Designing a nanobody against Bradyrhizobium japonicum ID483

The target is the putative protein ID483 (AF322013) from Bradyrhizobium japonicum: MPKKAVKLPNGAVWASQKDAEAHFREIRDKFPPRNKIGPGPEFEDLLALLTLYDINWPAEESKIGSGVSYFETRINRTNGGRTIGFWVVRSDGTSLDFSFIKAIAWASRQS

The starting nanobody, numbered sequentially along its chain, is: DVQLVESGGGLVQPGGSLRLSCAASESISSYPLMAWYRQGPGEQRELVAVISRSGNTIYADSVKGRFTISRDNAKNMVYLLMSNLRPEDTAVYYCNRLAPIPWGQGTQVTVSS

Co-folded model of the target and the binder:
Amino acid sequence: MPKKAVKLPNGAVWASQKDAEAHFREIRDKFPPRNKIGPGPEFEDLLALLTLYDINWPAEESKIGSGVSYFETRINRTNGGRTIGFWVVRSDGTSLDFSFIKAIAWASRQS
Amino acid sequence: DVQLVESGGGLVQPGGSLRLSCAASESISSYPLMAWYRQGPGEQRELVAVISRSGNTIYADSVKGRFTISRDNAKNMVYLLMSNLRPEDTAVYYCNRLAPIPWGQGTQVTVSS
């Protein structure tokens, strides 16, 4: 089946969702829990991804909120087990999780 | 902290146009993203347009095709050209770099017949 490219507003491009997912998994693995993802190339990729995902989300559910301070990874527990996921820490100190898989799928549809 | 000052708002009839300006207190050429938000009466602040360092843009569906974000790094300015304005575009408009900086006062846009 034809692959759909994933393009982010910062200029990052991958030929497929799978390639983009591999990139963000690599970021997740590089920054295990208790490690901040601050300014730098990983931060810029995450910010670009989240911005594209967030722009059409209802404002009351915005993940970016007042602005992004840093990203990090955390262990999320679910009914089926646990996962490690990205969290955004906002300028006011609050934080929320977001799914990079869903954000990449969304970005693919915008290409 | 960079300070961002919005201007260019006003009262306009439906179908009209306005150009908003955002003046930055320091060079914006290194910022990965610059953005416009808006906040309508009784609503939360929402993201409407984003422009990257390289000039790539994204828009909220509600404004796509009607609004154009641009940046002039030499003048440290970000612009929002709004055309075919509608009553639902009535809001205070803010610019931001999508980073932990204080919001400016914004600039009021009112679209009313």
């Amino acid at each position: 089946m034809p692959k759909k490219a994933v393009k982010l507003p910062n200029g990052a491009v991958w030929a497929s969702q799978k390639d983009a997912e591999a990139h963000f998994r690599e970021i997740r693995d590089k920054f295990p829990p208790r490690n901040k993802i601050g300014p730098g190339p990983e931060f810029e990729d995450l910010l670009a991804l989240l911005t594209l995902y967030d722009i059409n989300w209802p404002a009351e559910e915005s993940k970016i909120g007042s602005g992004v301070s840093y990203f990090e990874t955390r262990i999320n527990r679910t009914n089926g087990g646990r996962t490690i996921g990205f969290w955004v820490v906002r300028s006011d100190g609050t934080s929320l999780d977001f799914s990079f898989i869903k954000a990449i799928a969304w970005a693919s549809r915008q290409s | 902290d960079v300070q961002l000052v919005e201007s260019g708002g006003g009262l306009v009839q439906p179908g009209g146009s306005l150009r908003l300006s955002c003046a930055a207190s320091e060079s914006i050429s290194s910022y990965p993203l610059m953005a416009w938000y808006r906040q309508g009466p009784g609503e939360q602040r929402e993201l409407v347009a984003v422009i990257s360092r390289s000039g790539n843009t994204i828009y909220a569906d509600s404004v796509k095709g009607r609004f154009t974000i641009s940046r002039d790094n030499a003048k440290n300015m970000v612009y929002l050209l709004m055309s075919n304005l509608r009553p639902e575009d009535t809001a205070v408009y803010y610019c931001n770099r999508l980073a932990p900086i204080p919001w400016g006062q914004g600039t009021q846009v009112t679209v009313s017949s």

All the structures and binding effects here are computed, and none is measured.

The first variant puts threonine in place of the binder's Leu33, which rests in CDR1 against target Leu47 and Thr51, and leucine in place of Pro100, which meets target Ser69 and Ser91 from CDR3. If built, would it beat the starting design? Probably not; it is predicted to fall short. The binder shifts, Leu100 lands on target Phe43 and Leu47, and Thr33 only grazes target Pro9 and Asn10. A small polar residue may cover the target's helix poorly.

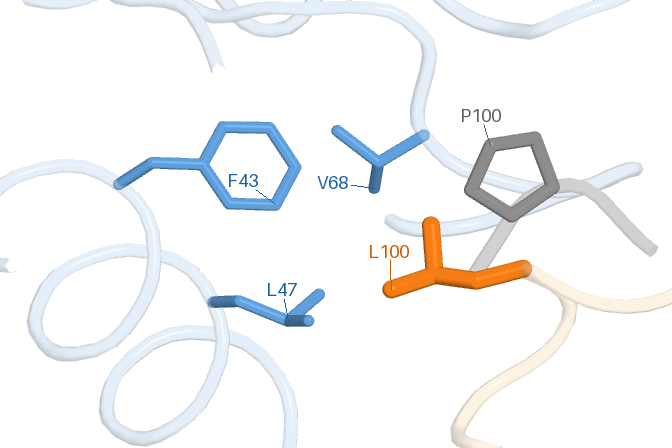
Leucine in place of Pro100 near target Phe43, Leu47 and Val68, with the old binder laid onto the new pose, the old side chain gray, the new orange and target residues blue. The close-ups each come from a single predicted structure, whose polar contacts are dashed; the text follows the consensus of the predictions, so the two can differ.

Now put tyrosine in place of both Leu33 and Pro100, with those same contacts at stake. Has binding improved on the starting design? No, predicted binding declines. Tyr33 reaches target Pro9, Leu47 and Ala48, but Tyr100 merely brushes the target, and binder Gln44 loses a hydrogen bond to the backbone of target Glu60. Perhaps the ring at 100 is too bulky to settle.

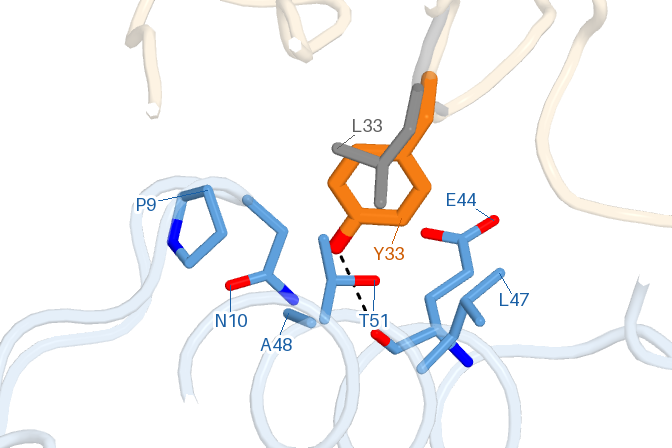
Tyrosine in place of Leu33, with target Pro9, Asn10, Glu44, Leu47, Ala48 and Thr51.

In CDR2, binder Asn56 lies against target Pro9 and hydrogen-bonds to its backbone, while Tyr59 skims target Ile55 and Asn56. Does arginine in place of the binder's Asn56, with leucine in place of Tyr59, make a better binder? No, a worse one, by prediction. Leu59 remains peripheral and Arg56 loses the hydrogen bond, which a short amide may be better placed to make.

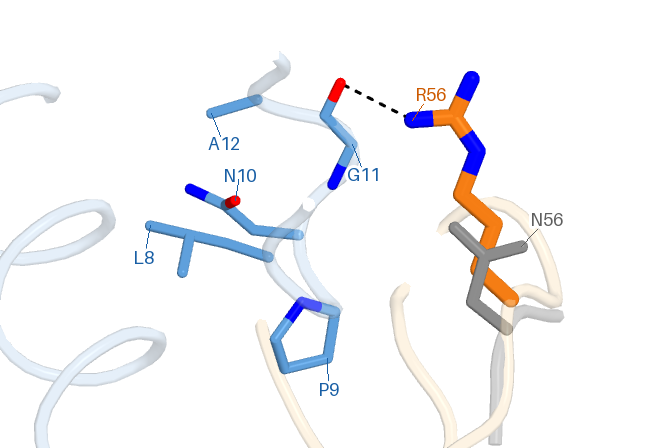
Arginine in place of binder Asn56, beside the target loop from Leu8 to Ala12.

Take phenylalanine in place of Leu33, the partner of target Leu47 and Thr51, and valine in place of Ala99, which only skirts the target around Gly67 and Val68. Is this bad news? No, very good news: predicted binding rises sharply, and this becomes the working design. Phe33 spans target Pro9, Asn10, Leu47 and Ala48, Val99 finds target Phe43, and binder Leu98 gains target Leu47. Burying more nonpolar surface is the likely benefit, though neither swap can claim it alone. The Gln44 hydrogen bond goes here too, so it seems dispensable.

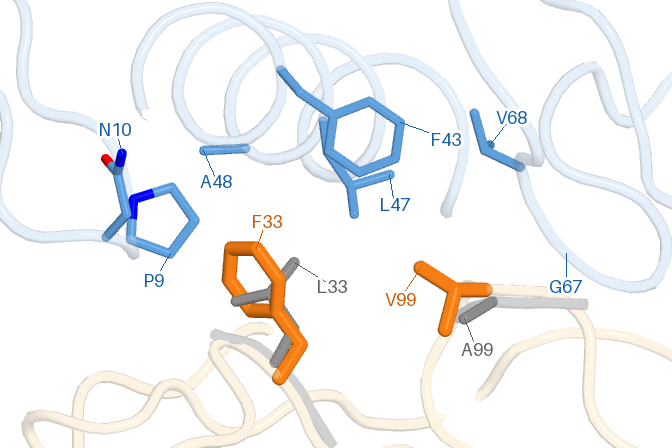
Phenylalanine in place of Leu33 and valine in place of Ala99, with target residues including Pro9, Phe43, Leu47 and Ala48.

Binder Pro32 sits against target Glu44, next to Phe33 and its four partners. Could valine in place of Pro32 and tyrosine in place of Phe33 weaken the interaction? Yes, the prediction is that they do. Tyr33 hydrogen-bonds to the backbone of target Asn10 but gives up Ala48, and Val32 hardly reaches Glu44. The salt bridge from binder Arg53 to Glu44 and two hydrogen bonds elsewhere disappear. Accommodating the hydroxyl may cost more than it earns.

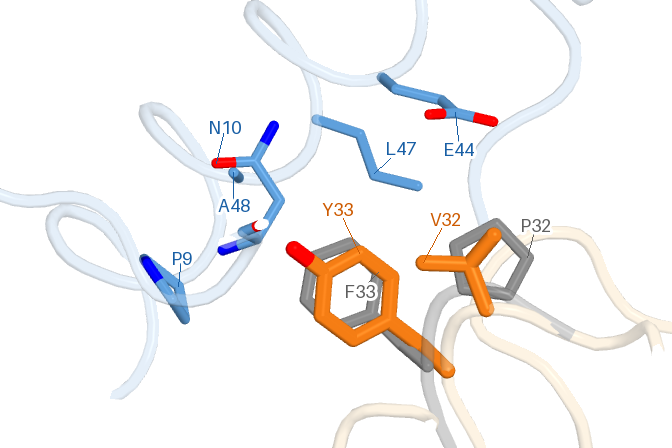
Tyrosine in place of Phe33 and valine in place of Pro32, with target Pro9, Asn10, Glu44, Leu47 and Ala48.

Suppose we put tyrosine in place of Pro32, still against target Glu44, and glycine in place of Ile101, which has no lasting contact. Would that beat the working design? Most likely, yes: it is predicted to bind better, and both swaps carry forward. Tyr32 lies against target Phe43 and Glu44 and hydrogen-bonds to the backbone of Gly40. That extra reach plausibly helps, although Gly101, still out of contact, could act by loosening CDR3.

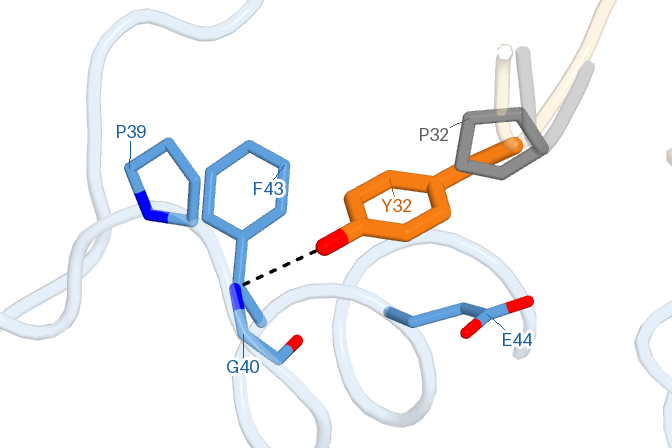
Tyrosine in place of Pro32, with target Pro39, Gly40, Phe43 and Glu44.

Next come valine in place of Tyr32, the partner of target Gly40, Phe43 and Glu44, and tyrosine in place of Ser54, which brushes target Pro9 and Asn10. Is binding better than in the working design? No, it is predicted to decline steeply. Val32 keeps only Glu44, while Tyr54 leans on Asn10. Losing the ring and hydrogen bond at 32 may hurt, but Tyr54 could share the blame.

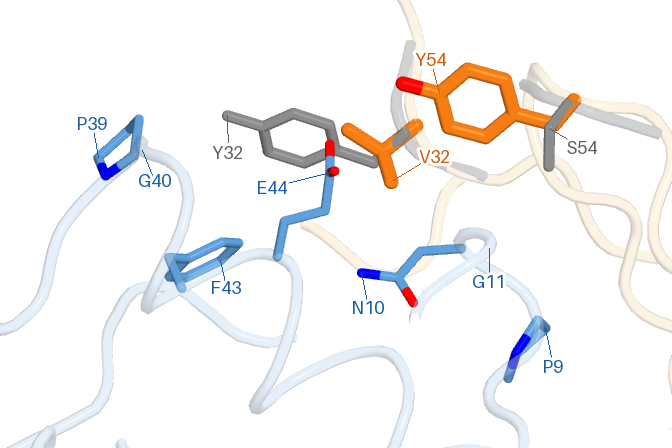
Valine in place of Tyr32 and tyrosine in place of Ser54, with target residues including Asn10, Gly40, Phe43 and Glu44.

Binder Ser52 hydrogen-bonds to the backbone of target Pro9. Binder Leu98 contacts target Leu47 and Thr51 and shares a backbone hydrogen bond with Val68. Does threonine in place of Ser52, with isoleucine in place of Leu98, improve the binder? No, it is modelled as far worse. Both hydrogen bonds survive, but Ile98 trades Thr51 for target Ile64, and binder Phe33 and Ile58 each lose a partner. Branching near the backbone may disturb the fit, though these modest changes hardly explain so large a drop.

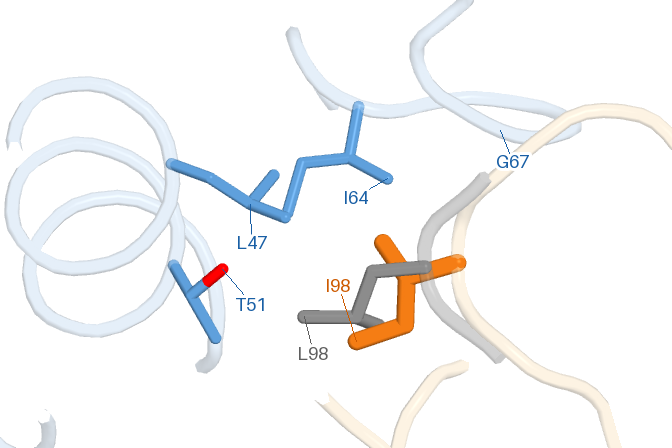
Isoleucine in place of Leu98, with target Leu47, Thr51, Ile64 and Gly67.

Consider proline in place of Tyr32, which holds target Gly40, Phe43 and Glu44, and isoleucine in place of Pro100, which lies along target Val68, Ser69 and Ser91. Does binding suffer? No, the prediction is about neutral, and the working design stays. Pro32 retains only Glu44, but Ile100 makes a backbone hydrogen bond with Val68. Unlike proline, isoleucine has a backbone NH to donate, so a gain may be offsetting a loss.

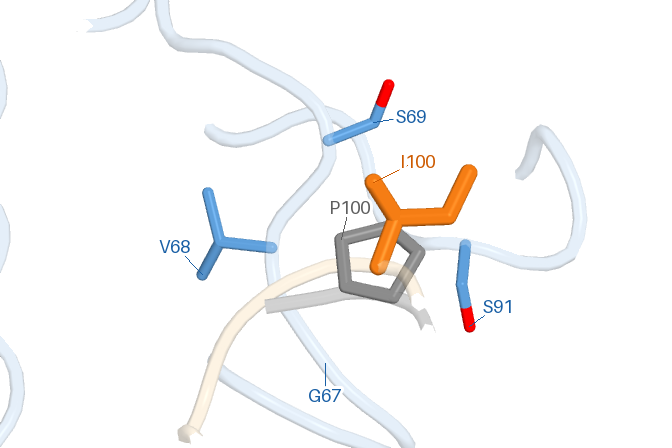
Isoleucine in place of Pro100, with target Gly67, Val68, Ser69 and Ser91.

Binder Val50 rests on target Thr51, and Ser54 sits lightly by target Pro9 and Asn10. Could tyrosine in place of Val50 and lysine in place of Ser54 weaken the interaction? Yes, greatly, according to the prediction. No reliable bound arrangement emerges, so we have no new contacts to read. One guess is that a large ring at 50 crowds the target's helix.

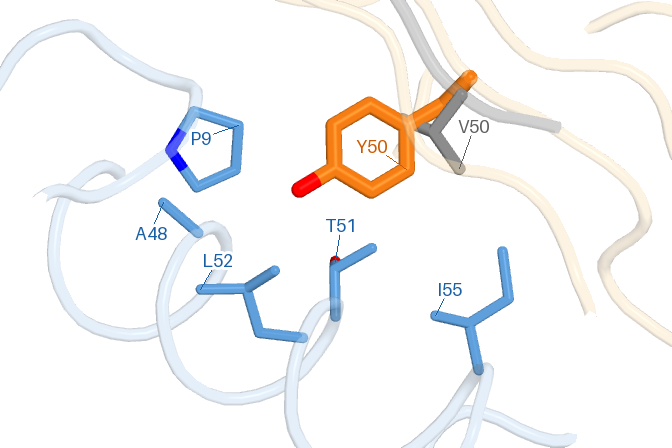
Tyrosine in place of Val50, with target Pro9, Ala48, Thr51, Leu52 and Ile55.

What about arginine in place of Ser54, at the fringe of the target's Pro9 loop, and alanine in place of Pro100, beside target Val68, Ser69 and Ser91? Would this outdo the working design? Most likely, yes: predicted binding improves, and we keep both swaps. Ala100 makes the backbone hydrogen bond with Val68 while holding both serines, and binder Trp103 gains one to the backbone of target Ser66. Binder Asn56 lets go of Pro9 and bonds to the backbone of target Gly11. Since Arg54 only grazes Asn10, the backbone pairing is the easier explanation, though unproven.

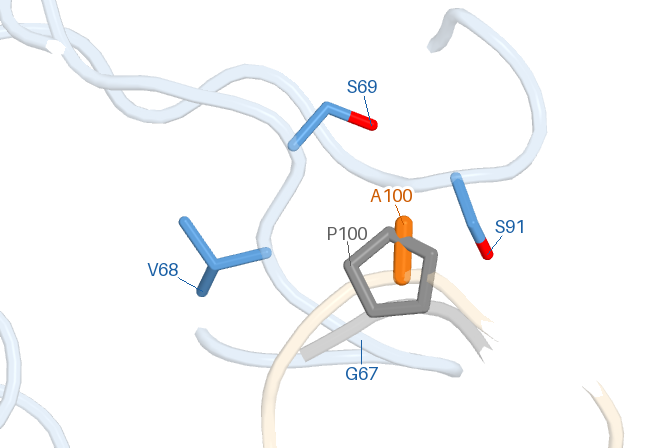
Alanine in place of Pro100, with target Gly67, Val68, Ser69 and Ser91.

Binder Ser52 now touches target Asn10, and Leu98 fits against target Leu47 and Ile64 while bonding to Val68. With glutamine in place of Ser52 and phenylalanine in place of Leu98, has binding improved? No, computed binding falls a long way. The complex cannot be modelled with confidence. Both residues are larger than before, and either might overfill its space.

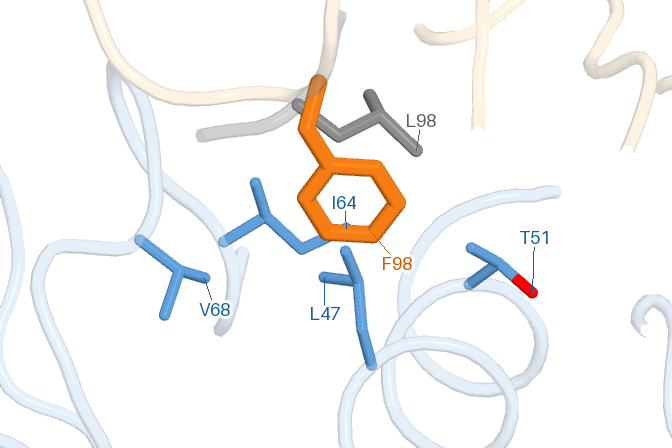
Phenylalanine in place of Leu98, with the variant laid onto the earlier design's pose beside target Leu47, Thr51, Ile64 and Val68.

Try asparagine in place of Phe33, which covers target Pro9, Asn10, Leu47 and Ala48, and tryptophan in place of binder Asn56, which bonds to target Gly11. Is this a better binder? No, the prediction is much worse. Trp56 takes over Pro9, Asn10 and Ala48, but Asn33 scarcely meets Leu47, and binder Tyr32 loses all three partners. A ring supplied from CDR2 apparently cannot replace one that also steadies CDR1.

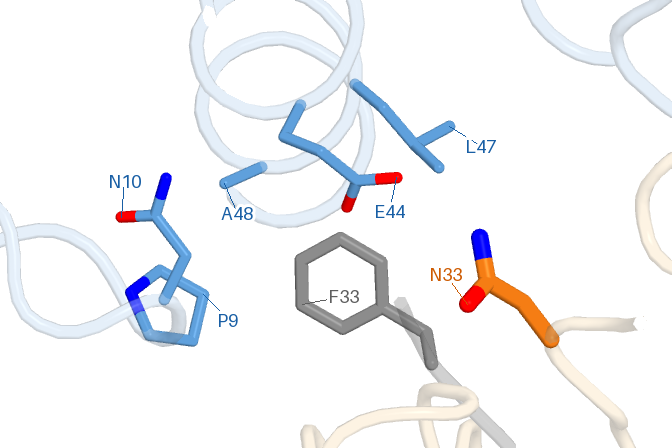
Asparagine in place of Phe33, with target Pro9, Asn10, Glu44, Leu47 and Ala48.

Now put asparagine in place of Tyr32, with its hold on target Gly40, Phe43 and Glu44, and glycine in place of Ile58, which contacts target Pro9, Thr51 and Ile55. Is that bad for binding? Yes, predicted binding suffers badly. Asn32 keeps just Glu44, Gly58 is only faintly in touch with Ile55, and binder Arg53 loses its salt bridge. Stripping away two large side chains probably leaves too little surface buried.

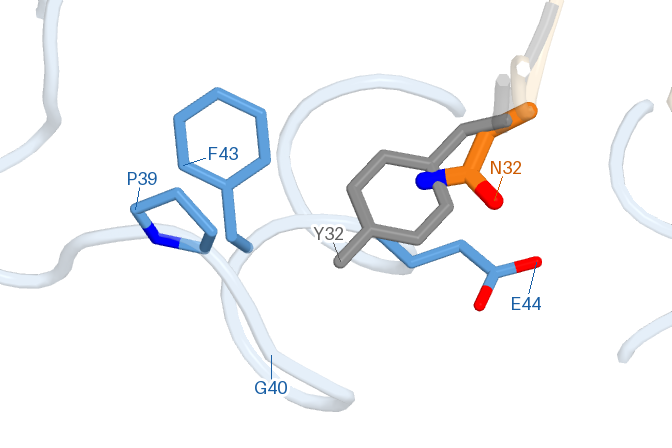
Asparagine in place of Tyr32, with target Pro39, Gly40, Phe43 and Glu44.

Binder Phe33 bridges the target's Pro9 loop and the helix at Leu47, while Arg54 brushes target Asn10. Could isoleucine in place of Phe33 and threonine in place of Arg54 weaken the interaction? Yes, a large loss is expected. Ile33 holds Leu47 and Ala48 but misses the loop, Thr54 stays marginal, and binder Ile58 and Leu98 each lose a helix contact. Being hydrophobic seems insufficient at 33 without the ring's reach.

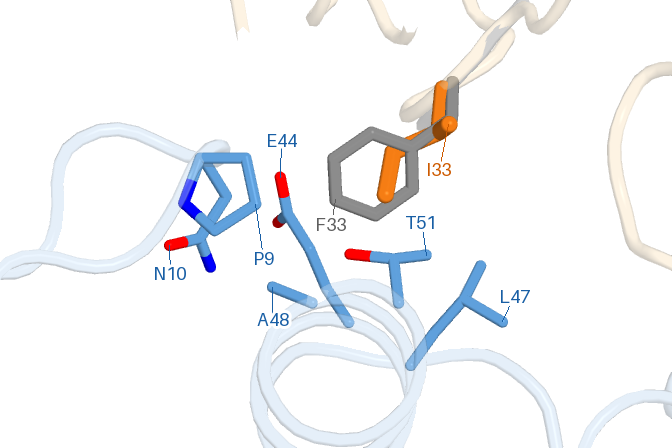
Isoleucine in place of Phe33, with target Pro9, Asn10, Glu44, Leu47, Ala48 and Thr51.

Binder Val50 now only skims target Thr51 and Ile55, and Val99 sits against target Phe43. Would asparagine in place of Val50 and tyrosine in place of Val99 beat the working design? Probably not; they are predicted to fall far short. The model finds no trustworthy placement, so any reason is tentative: a polar amide may suit 50 poorly, or tyrosine may be too large at 99.

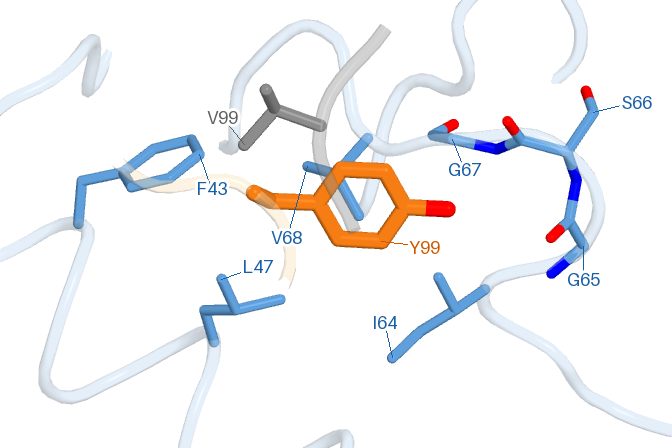
Tyrosine in place of Val99, with target Phe43, Leu47 and Ile64 through Val68.

The best design overall is thus the working design, carrying Tyr32, Phe33, Arg54, Val99, Ala100 and Gly101. Its modelled interface is confident, and it is predicted to bind far better than the starting nanobody.

Its sequence is: DVQLVESGGGLVQPGGSLRLSCAASESISSYYFMAWYRQGPGEQRELVAVISRRGNTIYADSVKGRFTISRDNAKNMVYLLMSNLRPEDTAVYYCNRLVAGPWGQGTQVTVSS

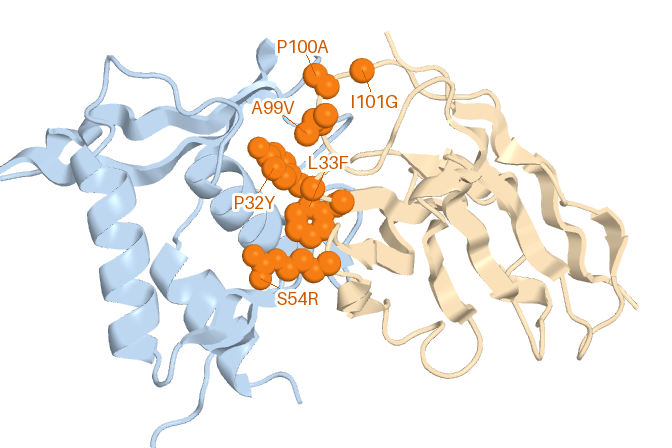
The whole final complex, with the target pale blue, the binder pale orange and the side chains that differ from the start as orange spheres.

So what does this target want? Every swap came in a pair, so single positions remain inferences, but the predictions favor nonpolar cover for the target's helical surface from Phe43 to Ile55, with hydrogen bonds to the backbone of nearby loops. On the binder, that means phenylalanine at 33 to bridge helix and loop, tyrosine at 32 to reach target Phe43 and Gly40, and aliphatic side chains at Ile58, Leu98 and Val99. At 100 they favor a small residue whose backbone can pair with target Val68. Binder Arg53 supplies the salt bridge to target Glu44, and binder Asn56 a short polar link to the loop at Gly11. The contacts do not explain what Arg54 or Gly101 adds.

The predictions disfavor smaller or polar replacements for Phe33, even tyrosine, as well as removing the side chain at 58, enlarging Ser52, and putting aromatic rings at 50 or at 98 through 100. Valine at 50 and leucine at 98 are best left alone.